Student: Which surface of the target does this binder cover? The target is bacterial small ribosomal subunit protein bS20, and the design is an 89-residue minibinder.

Target sequence: MANTKSAIKRIKISERNRIRNRVRLGKIKFYTKQFLKFLNENNIEEAKKILPEVISAIDKAAQKGTLHKNTAARKKSKLMKLLNQKLSANLSS

Starting binder: SNDSDEEDNKEYKDLTPEELLLLFKEFAKDANFFLGFLRMVLQVYGIKGSGGVITIFMEVLKTTKVSGMTKEELEKEAKKIIEEVKAEQ

Predicted structure:
Amino acid sequence: MANTKSAIKRIKISERNRIRNRVRLGKIKFYTKQFLKFLNENNIEEAKKILPEVISAIDKAAQKGTLHKNTAARKKSKLMKLLNQKLSANLSS
Amino acid sequence: SNDSDEEDNKEYKDLTPEELLLLFKEFAKDANFFLGFLRMVLQVYGIKGSGGVITIFMEVLKTTKVSGMTKEELEKEAKKIIEEVKAEQ
Repeated sequence: MANTKSAIKRIKISERNRIRNRVRLGKIKFYTKQFLKFLNENNIEEAKKILPEVISAIDKAAQKGTLHKNTAARKKSKLMKLLNQKLSANLSS
Repeated sequence: SNDSDEEDNKEYKDLTPEELLLLFKEFAKDANFFLGFLRMVLQVYGIKGSGGVITIFMEVLKTTKVSGMTKEELEKEAKKIIEEVKAEQ
């Protein structure tokens, strides 16, 4: 029966890290949803305003190990691609 | 390209009260983000599963200043959001 202070401390640290990871992912998901909503409404000005918040949340998650660096880079690239696609569609009309 | 990195993303369905509290506090810097997050969580959990979410939201209102709106305005908008989500379900 393991009843050491060290084992209990490791369980509490692991739970805290899991919570922080889930909060970081939730933040990314919410900001991404808002960005996509603005793009869908053709509200490019507001999409451009929120994009730094989305990028910052993704970068923070990569810095803290919540996302792999390659995953973070792909997420950011996808967001920029979606913005550019919407800008191109508006110019074509 | 095929992108399978989305397996690291979690659904909101199983957020703990502590996680929800922390997220509401993160979004308190802007009332629109704060209320938008409430709407999203209510839509994910459904109104029947949202009693705990509403309790946490009200607790955040009591203990945290939300930029851009008074507590009274936020409560009014929150009630409106709850009714709108009920109508969608």

Tutor: It covers a helical face where the target's basic Arg18, Arg22, Lys27 and Lys29 lie alongside Val23, Gly26 and the aromatic Phe30 and Tyr31. All the structures and outcomes here come from computation, and none has been measured in a laboratory.

Student: What does p.Phe27Tyr do in the binder's second helix?

Tutor: This mutant ranks far lower than the start, which remains the reference, meaning the best design so far. Binder Phe27 rests against target Lys27, Phe30 and Tyr31, whereas the tyrosine version cannot be placed reliably on the target. The added hydroxyl may lack room or a hydrogen-bond partner.

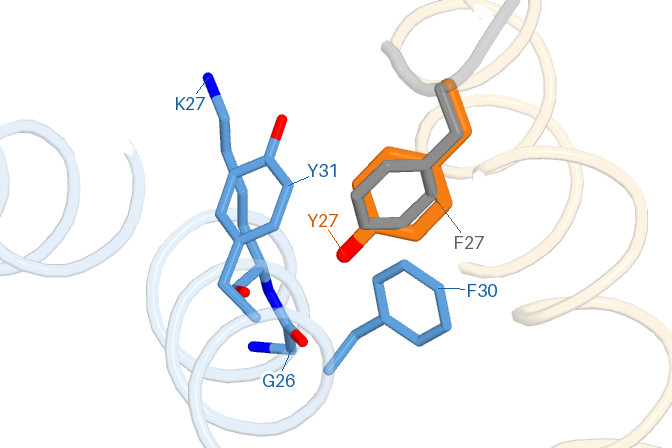
The p.Phe27Tyr swap is overlaid on the reference pose, with the old side chain gray, the new one orange and target Lys27, Phe30 and Tyr31 blue. Throughout, dashed lines are the polar contacts of just the one model drawn; a bond that most other predictions lack is treated as absent in the text.

Student: And p.Leu22Val, in the same helix?

Tutor: It is predicted to bind worse, so leucine stays. Both side chains touch target Val23, and the contacts alone don't explain the drop. Valine is shorter and less suited to helices, either of which could matter.

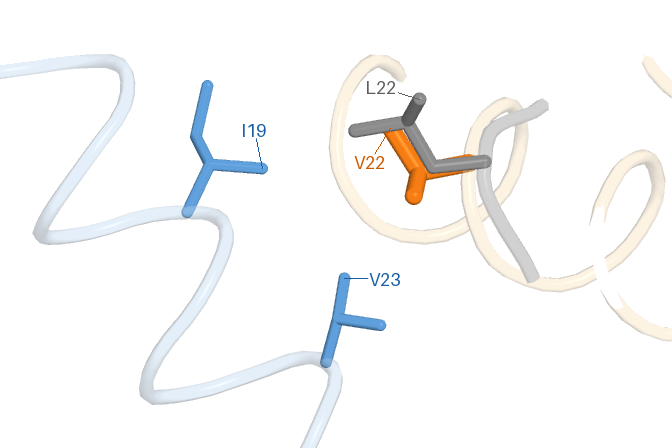
Target Ile19 and Val23 are shown beside p.Leu22Val.

Student: How does p.Asp14Ser fare in the first helix?

Tutor: It ranks higher and becomes the reference. Binder Asp14 hydrogen-bonds to target Arg22 through its backbone; serine keeps that bond and adds another from its side chain. The small hydroxyl seems well placed for the arginine, perhaps outweighing the packing lost between binder Tyr12 and target Gly26, and between binder Phe33 and target Phe30.

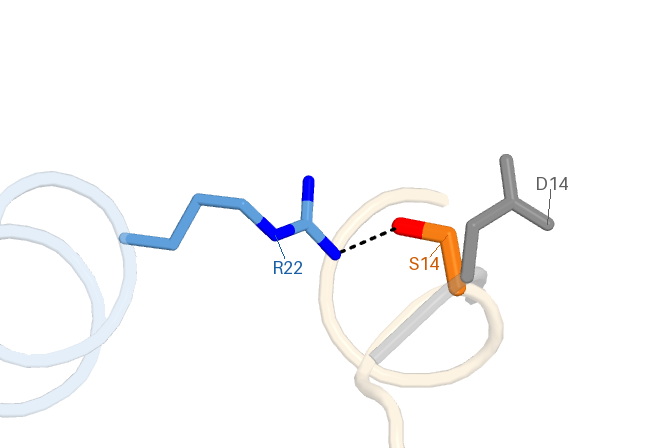
The p.Asp14Ser swap appears with target Arg22.

Student: With serine in place, what about p.Glu26Val in the second helix?

Tutor: The ranking is about the same, and the swap isn't kept. Glutamate both lies against target Lys27 and forms a salt bridge with it. Valine retains only the packing, while binder Phe33 regains target Phe30. That salt bridge therefore looks dispensable here.

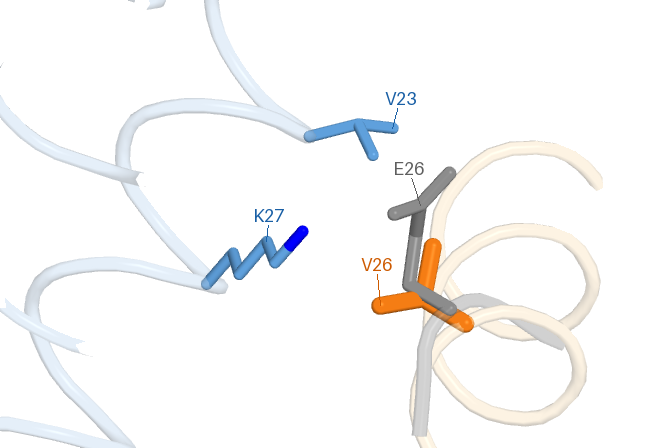
Target Val23 and Lys27 accompany p.Glu26Val.

Student: What happens with p.Leu23Phe, also in the second helix?

Tutor: It is expected to reduce affinity sharply. Binder Leu23 fits against target Val23, Gly26 and Lys27, but phenylalanine leaves the model without a dependable binding arrangement. Glycine has no side chain, so leucine can approach the target helix closely, where a rigid ring may not fit.

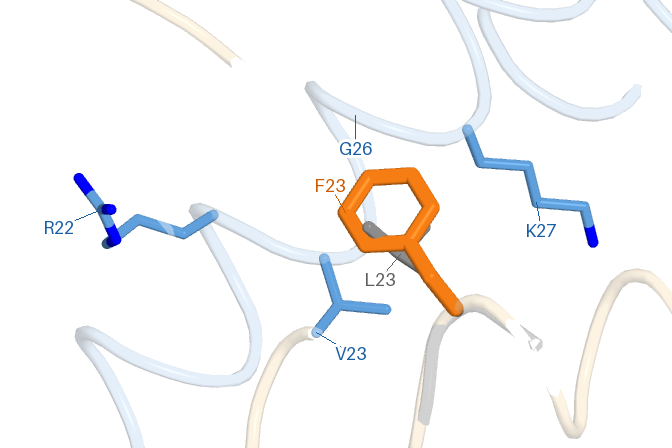
Here p.Leu23Phe is superimposed on the reference pose near target Val23, Gly26 and Lys27.

Student: And p.Phe27Tyr again, now alongside Ser14?

Tutor: It ranks far lower on this background too. Phenylalanine's packing against target Lys27, Phe30 and Tyr31 again gives way to an uncertain placement, suggesting that the serine cannot offset a hydroxyl here.

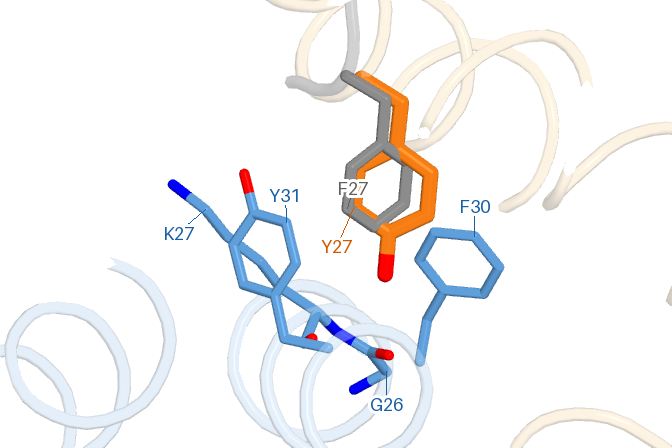
The p.Phe27Tyr mutant is laid over the Ser14 reference beside target Lys27, Phe30 and Tyr31.

Student: What does p.Phe33Glu do in the third helix?

Tutor: Predicted binding is much worse. Binder Phe33 contacts target Tyr31 and Ile50, and with glutamate no convincing complex emerges. Putting a charge against that largely nonpolar patch probably strips away water without offering anything in return.

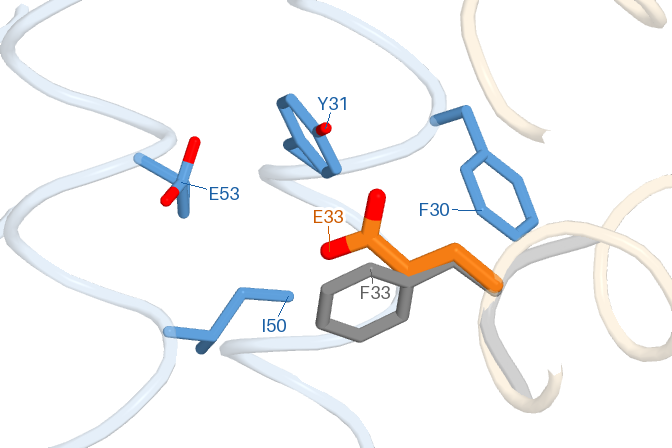
An overlay on the reference pose shows p.Phe33Glu with target Phe30, Tyr31, Ile50 and Glu53.

Student: How about p.Glu19Gly, early in the second helix?

Tutor: That mutant ranks far below the reference. Binder Glu19 lies along target Ile19, Arg22 and Val23 and makes a salt bridge to Arg22. With glycine, the binder's position becomes uncertain. Losing the side chain removes both packing and charge, and may also loosen the helix.

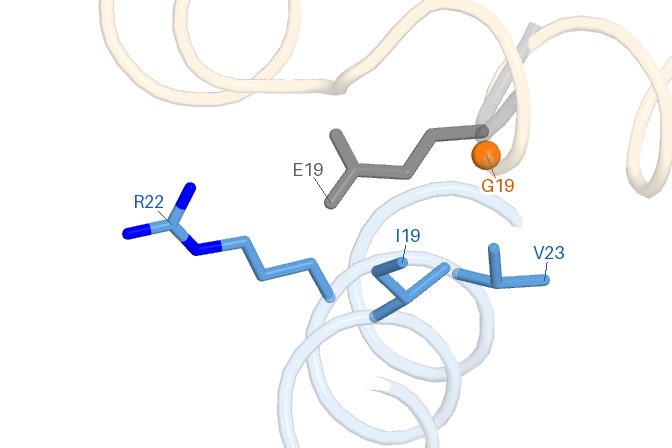
The p.Glu19Gly site is drawn with target Ile19, Arg22 and Val23.

Student: Back in the third helix, what about p.Phe33Met?

Tutor: This swap is expected to enhance affinity, and it joins Ser14 in the reference. Methionine touches target Tyr31 and Ile50 just as phenylalanine does, while binder Glu19 loses contact with target Val23. Those contacts don't account for the gain, though a flexible nonpolar chain might settle into the patch more comfortably than a ring.

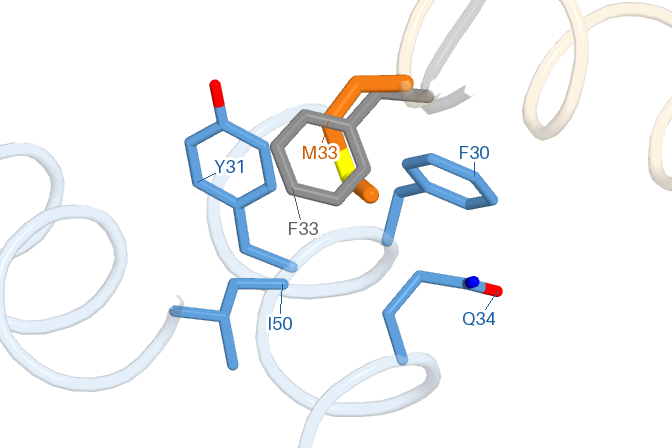
Target Phe30, Tyr31, Gln34 and Ile50 are shown around p.Phe33Met.

Student: And p.Met40Val, farther along that helix?

Tutor: It ranks lower, so Met40 stays. Either residue reaches target Phe30. Elsewhere, binder Glu19 picks up target Val23 and binder Met33 picks up target Phe30, but binder Tyr12 loses its hydrogen bonds to the backbone of target Gly26 and Phe30. The short, branched valine may shift how the binder sits.

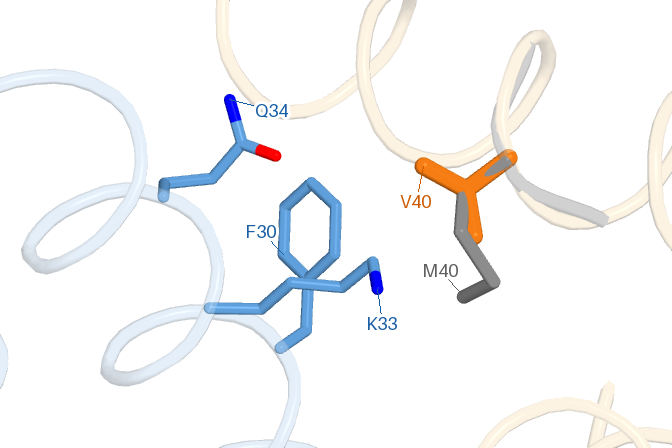
The p.Met40Val swap is pictured with target Phe30, Lys33 and Gln34.

Student: What comes of p.Glu19Trp?

Tutor: It is predicted to bind far worse. In this reference, glutamate touches target Ile19 and Arg22 and pairs with the arginine's charge; tryptophan yields no trustworthy placement. Since glycine also fares badly, the position seems to favor glutamate's combination of reach and negative charge.

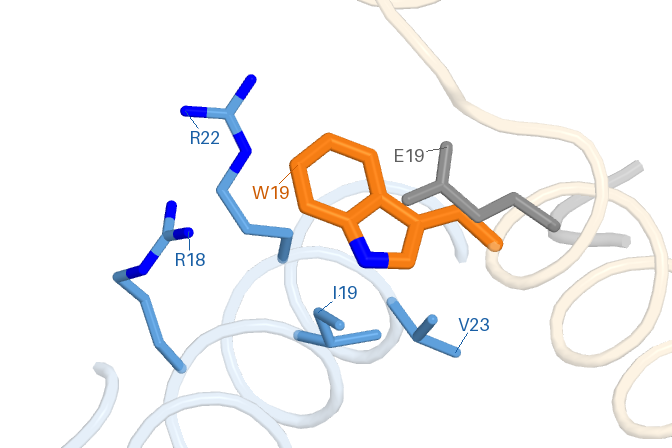
Target Arg18, Ile19, Arg22 and Val23 appear with p.Glu19Trp.

Student: How does p.Phe37Tyr compare, in the third helix?

Tutor: It ranks much lower. Both rings meet target Phe30, and binder Met33 gains that contact too, but binder Tyr12 loses its two hydrogen bonds to the target backbone. Accommodating the hydroxyl may disturb the fit. However, p.Met40Val loses the same bonds at less cost, so they are unlikely to be the whole explanation.

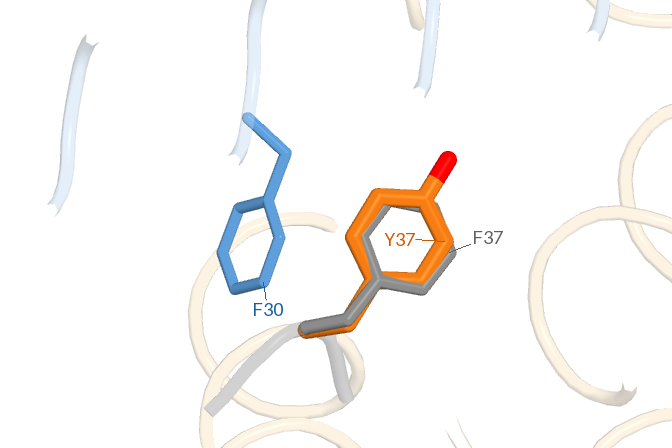
The p.Phe37Tyr swap is seen beside target Phe30.

Student: What about p.Leu23Ala?

Tutor: A large reduction in affinity is expected. Leucine spans target Val23, Gly26 and Lys27, whereas the alanine mutant finds no reliable seat. A methyl group probably leaves a gap. Taken with the phenylalanine result, this suggests a site that is particular about size and shape.

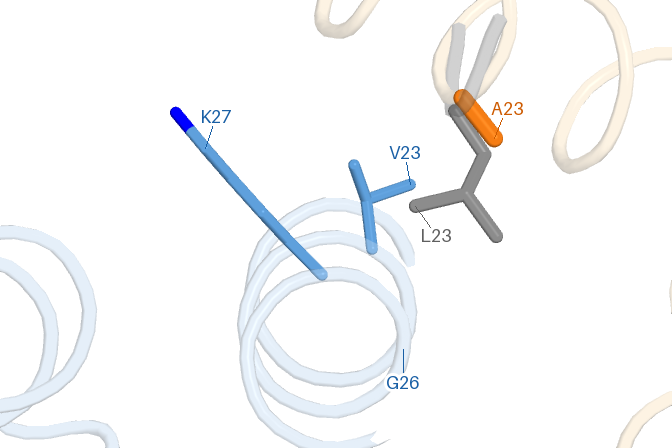
Placed on the reference pose, p.Leu23Ala is shown with target Val23, Gly26 and Lys27.

Student: And p.Leu15Gln, in the loop between the first two helices?

Tutor: It ranks far lower. Leucine and glutamine each only graze target Arg22, and binder Met40 even gains contact with target Lys33, so the interface offers no clear explanation. Leucine may help hold the binder's own helices together.

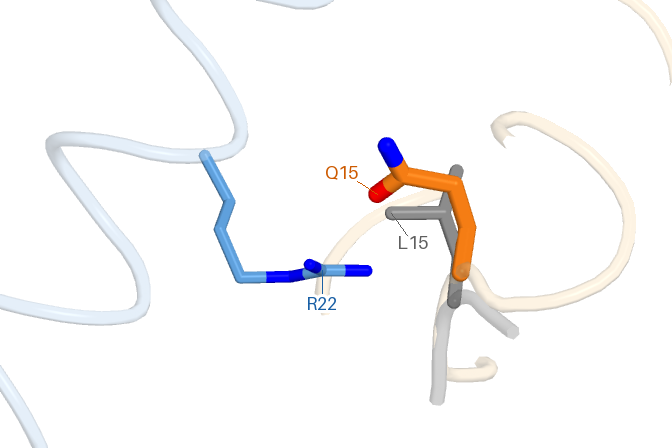
Target Arg22 is drawn near p.Leu15Gln.

Student: What is the prediction for p.Phe37Leu?

Tutor: Much worse binding is predicted. Binder Phe37 leans on target Phe30, and with leucine the complex is no longer modelled with confidence. Hydrophobicity alone seems insufficient: considering tyrosine as well, the preference appears to be for an unsubstituted aromatic ring.

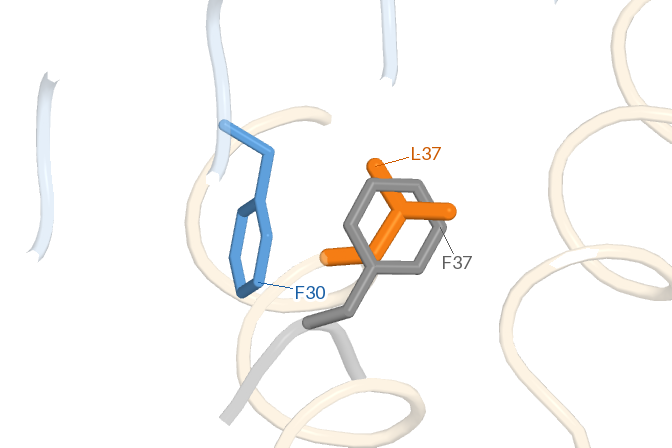
This view shows p.Phe37Leu and target Phe30.

Student: What does p.Glu11Phe do in the first helix?

Tutor: It is predicted to bind better and is carried into the reference. Glutamate's salt bridge to target Lys29 is replaced by a ring lying across target Arg22, Leu25, Gly26 and Lys29. Binder Tyr12 also regains packing with target Gly26, and binder Met40 with target Lys33. Arginine and lysine have long hydrocarbon stems, so covering these and the leucine plausibly repays the lost charge pair.

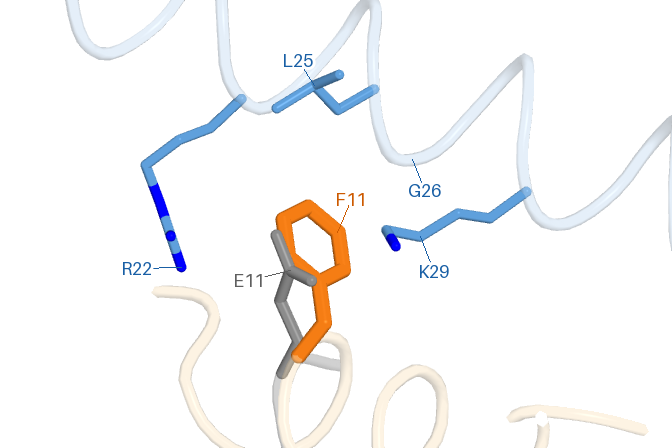
Target Arg22, Leu25, Gly26 and Lys29 frame p.Glu11Phe.

Student: And p.Asp8Tyr, a turn earlier in that helix?

Tutor: It ranks about level with the reference, which keeps Asp8. Aspartate touches target Lys29 and forms a salt bridge with it, while tyrosine rests on target Lys29 and Lys33. Binder Asp3 takes over the salt bridge, and binder Met40 loses target Lys33, so gains and losses may cancel.

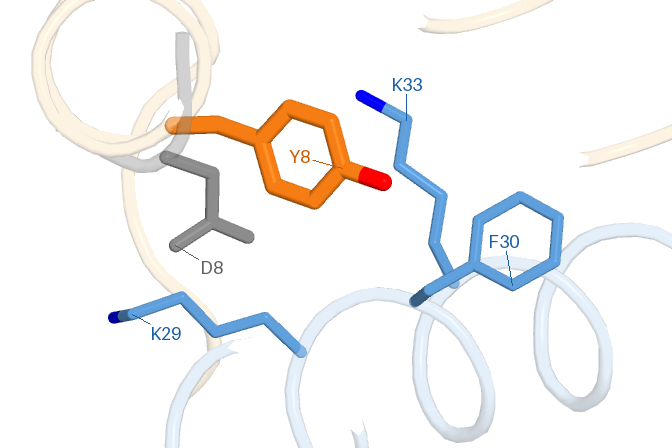
The p.Asp8Tyr swap is displayed with target Lys29, Phe30 and Lys33.

Student: Which design ranks highest overall?

Tutor: The one carrying p.Glu11Phe + p.Asp14Ser + p.Phe33Met. It ranks far higher than the start, and its interface is predicted with confidence.

Its sequence is: SNDSDEEDNKFYKSLTPEELLLLFKEFAKDANMFLGFLRMVLQVYGIKGSGGVITIFMEVLKTTKVSGMTKEELEKEAKKIIEEVKAEQ

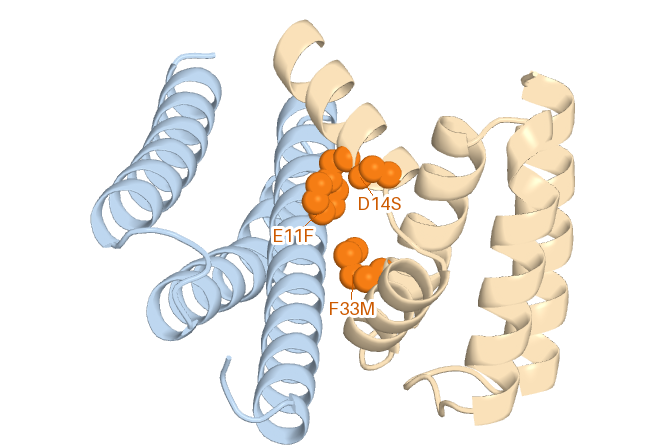
The whole complex shows the target in pale blue and the binder in pale orange, with binder Phe11, Ser14 and Met33 as orange spheres.

Student: So what does this target want from a binder?

Tutor: The predictions favor a closely fitted nonpolar core. That means binder Leu23 over target Val23 and Gly26, binder Phe27 against target Phe30 and Tyr31, and binder Phe37 and Met40 on target Phe30. They also prefer methionine at binder position 33, by target Tyr31 and Ile50, and phenylalanine at position 11, across target Leu25 and its neighbors.

Among polar contacts, they favor binder Glu19 and Ser14 engaging target Arg22. Binder Tyr12's hydrogen bonds to the target backbone may help too, though no swap isolates them. Despite the basic surface, the acids at binder positions 8, 11 and 26 look replaceable.

In the binder, the predictions argue against hydroxyls on Phe27 or Phe37, leucine at 37, a negative charge at 33, and either shrinking or enlarging Leu23 or Glu19. They also disfavor valine at 22 or 40, and glutamine in place of Leu15, even though that residue scarcely meets the target.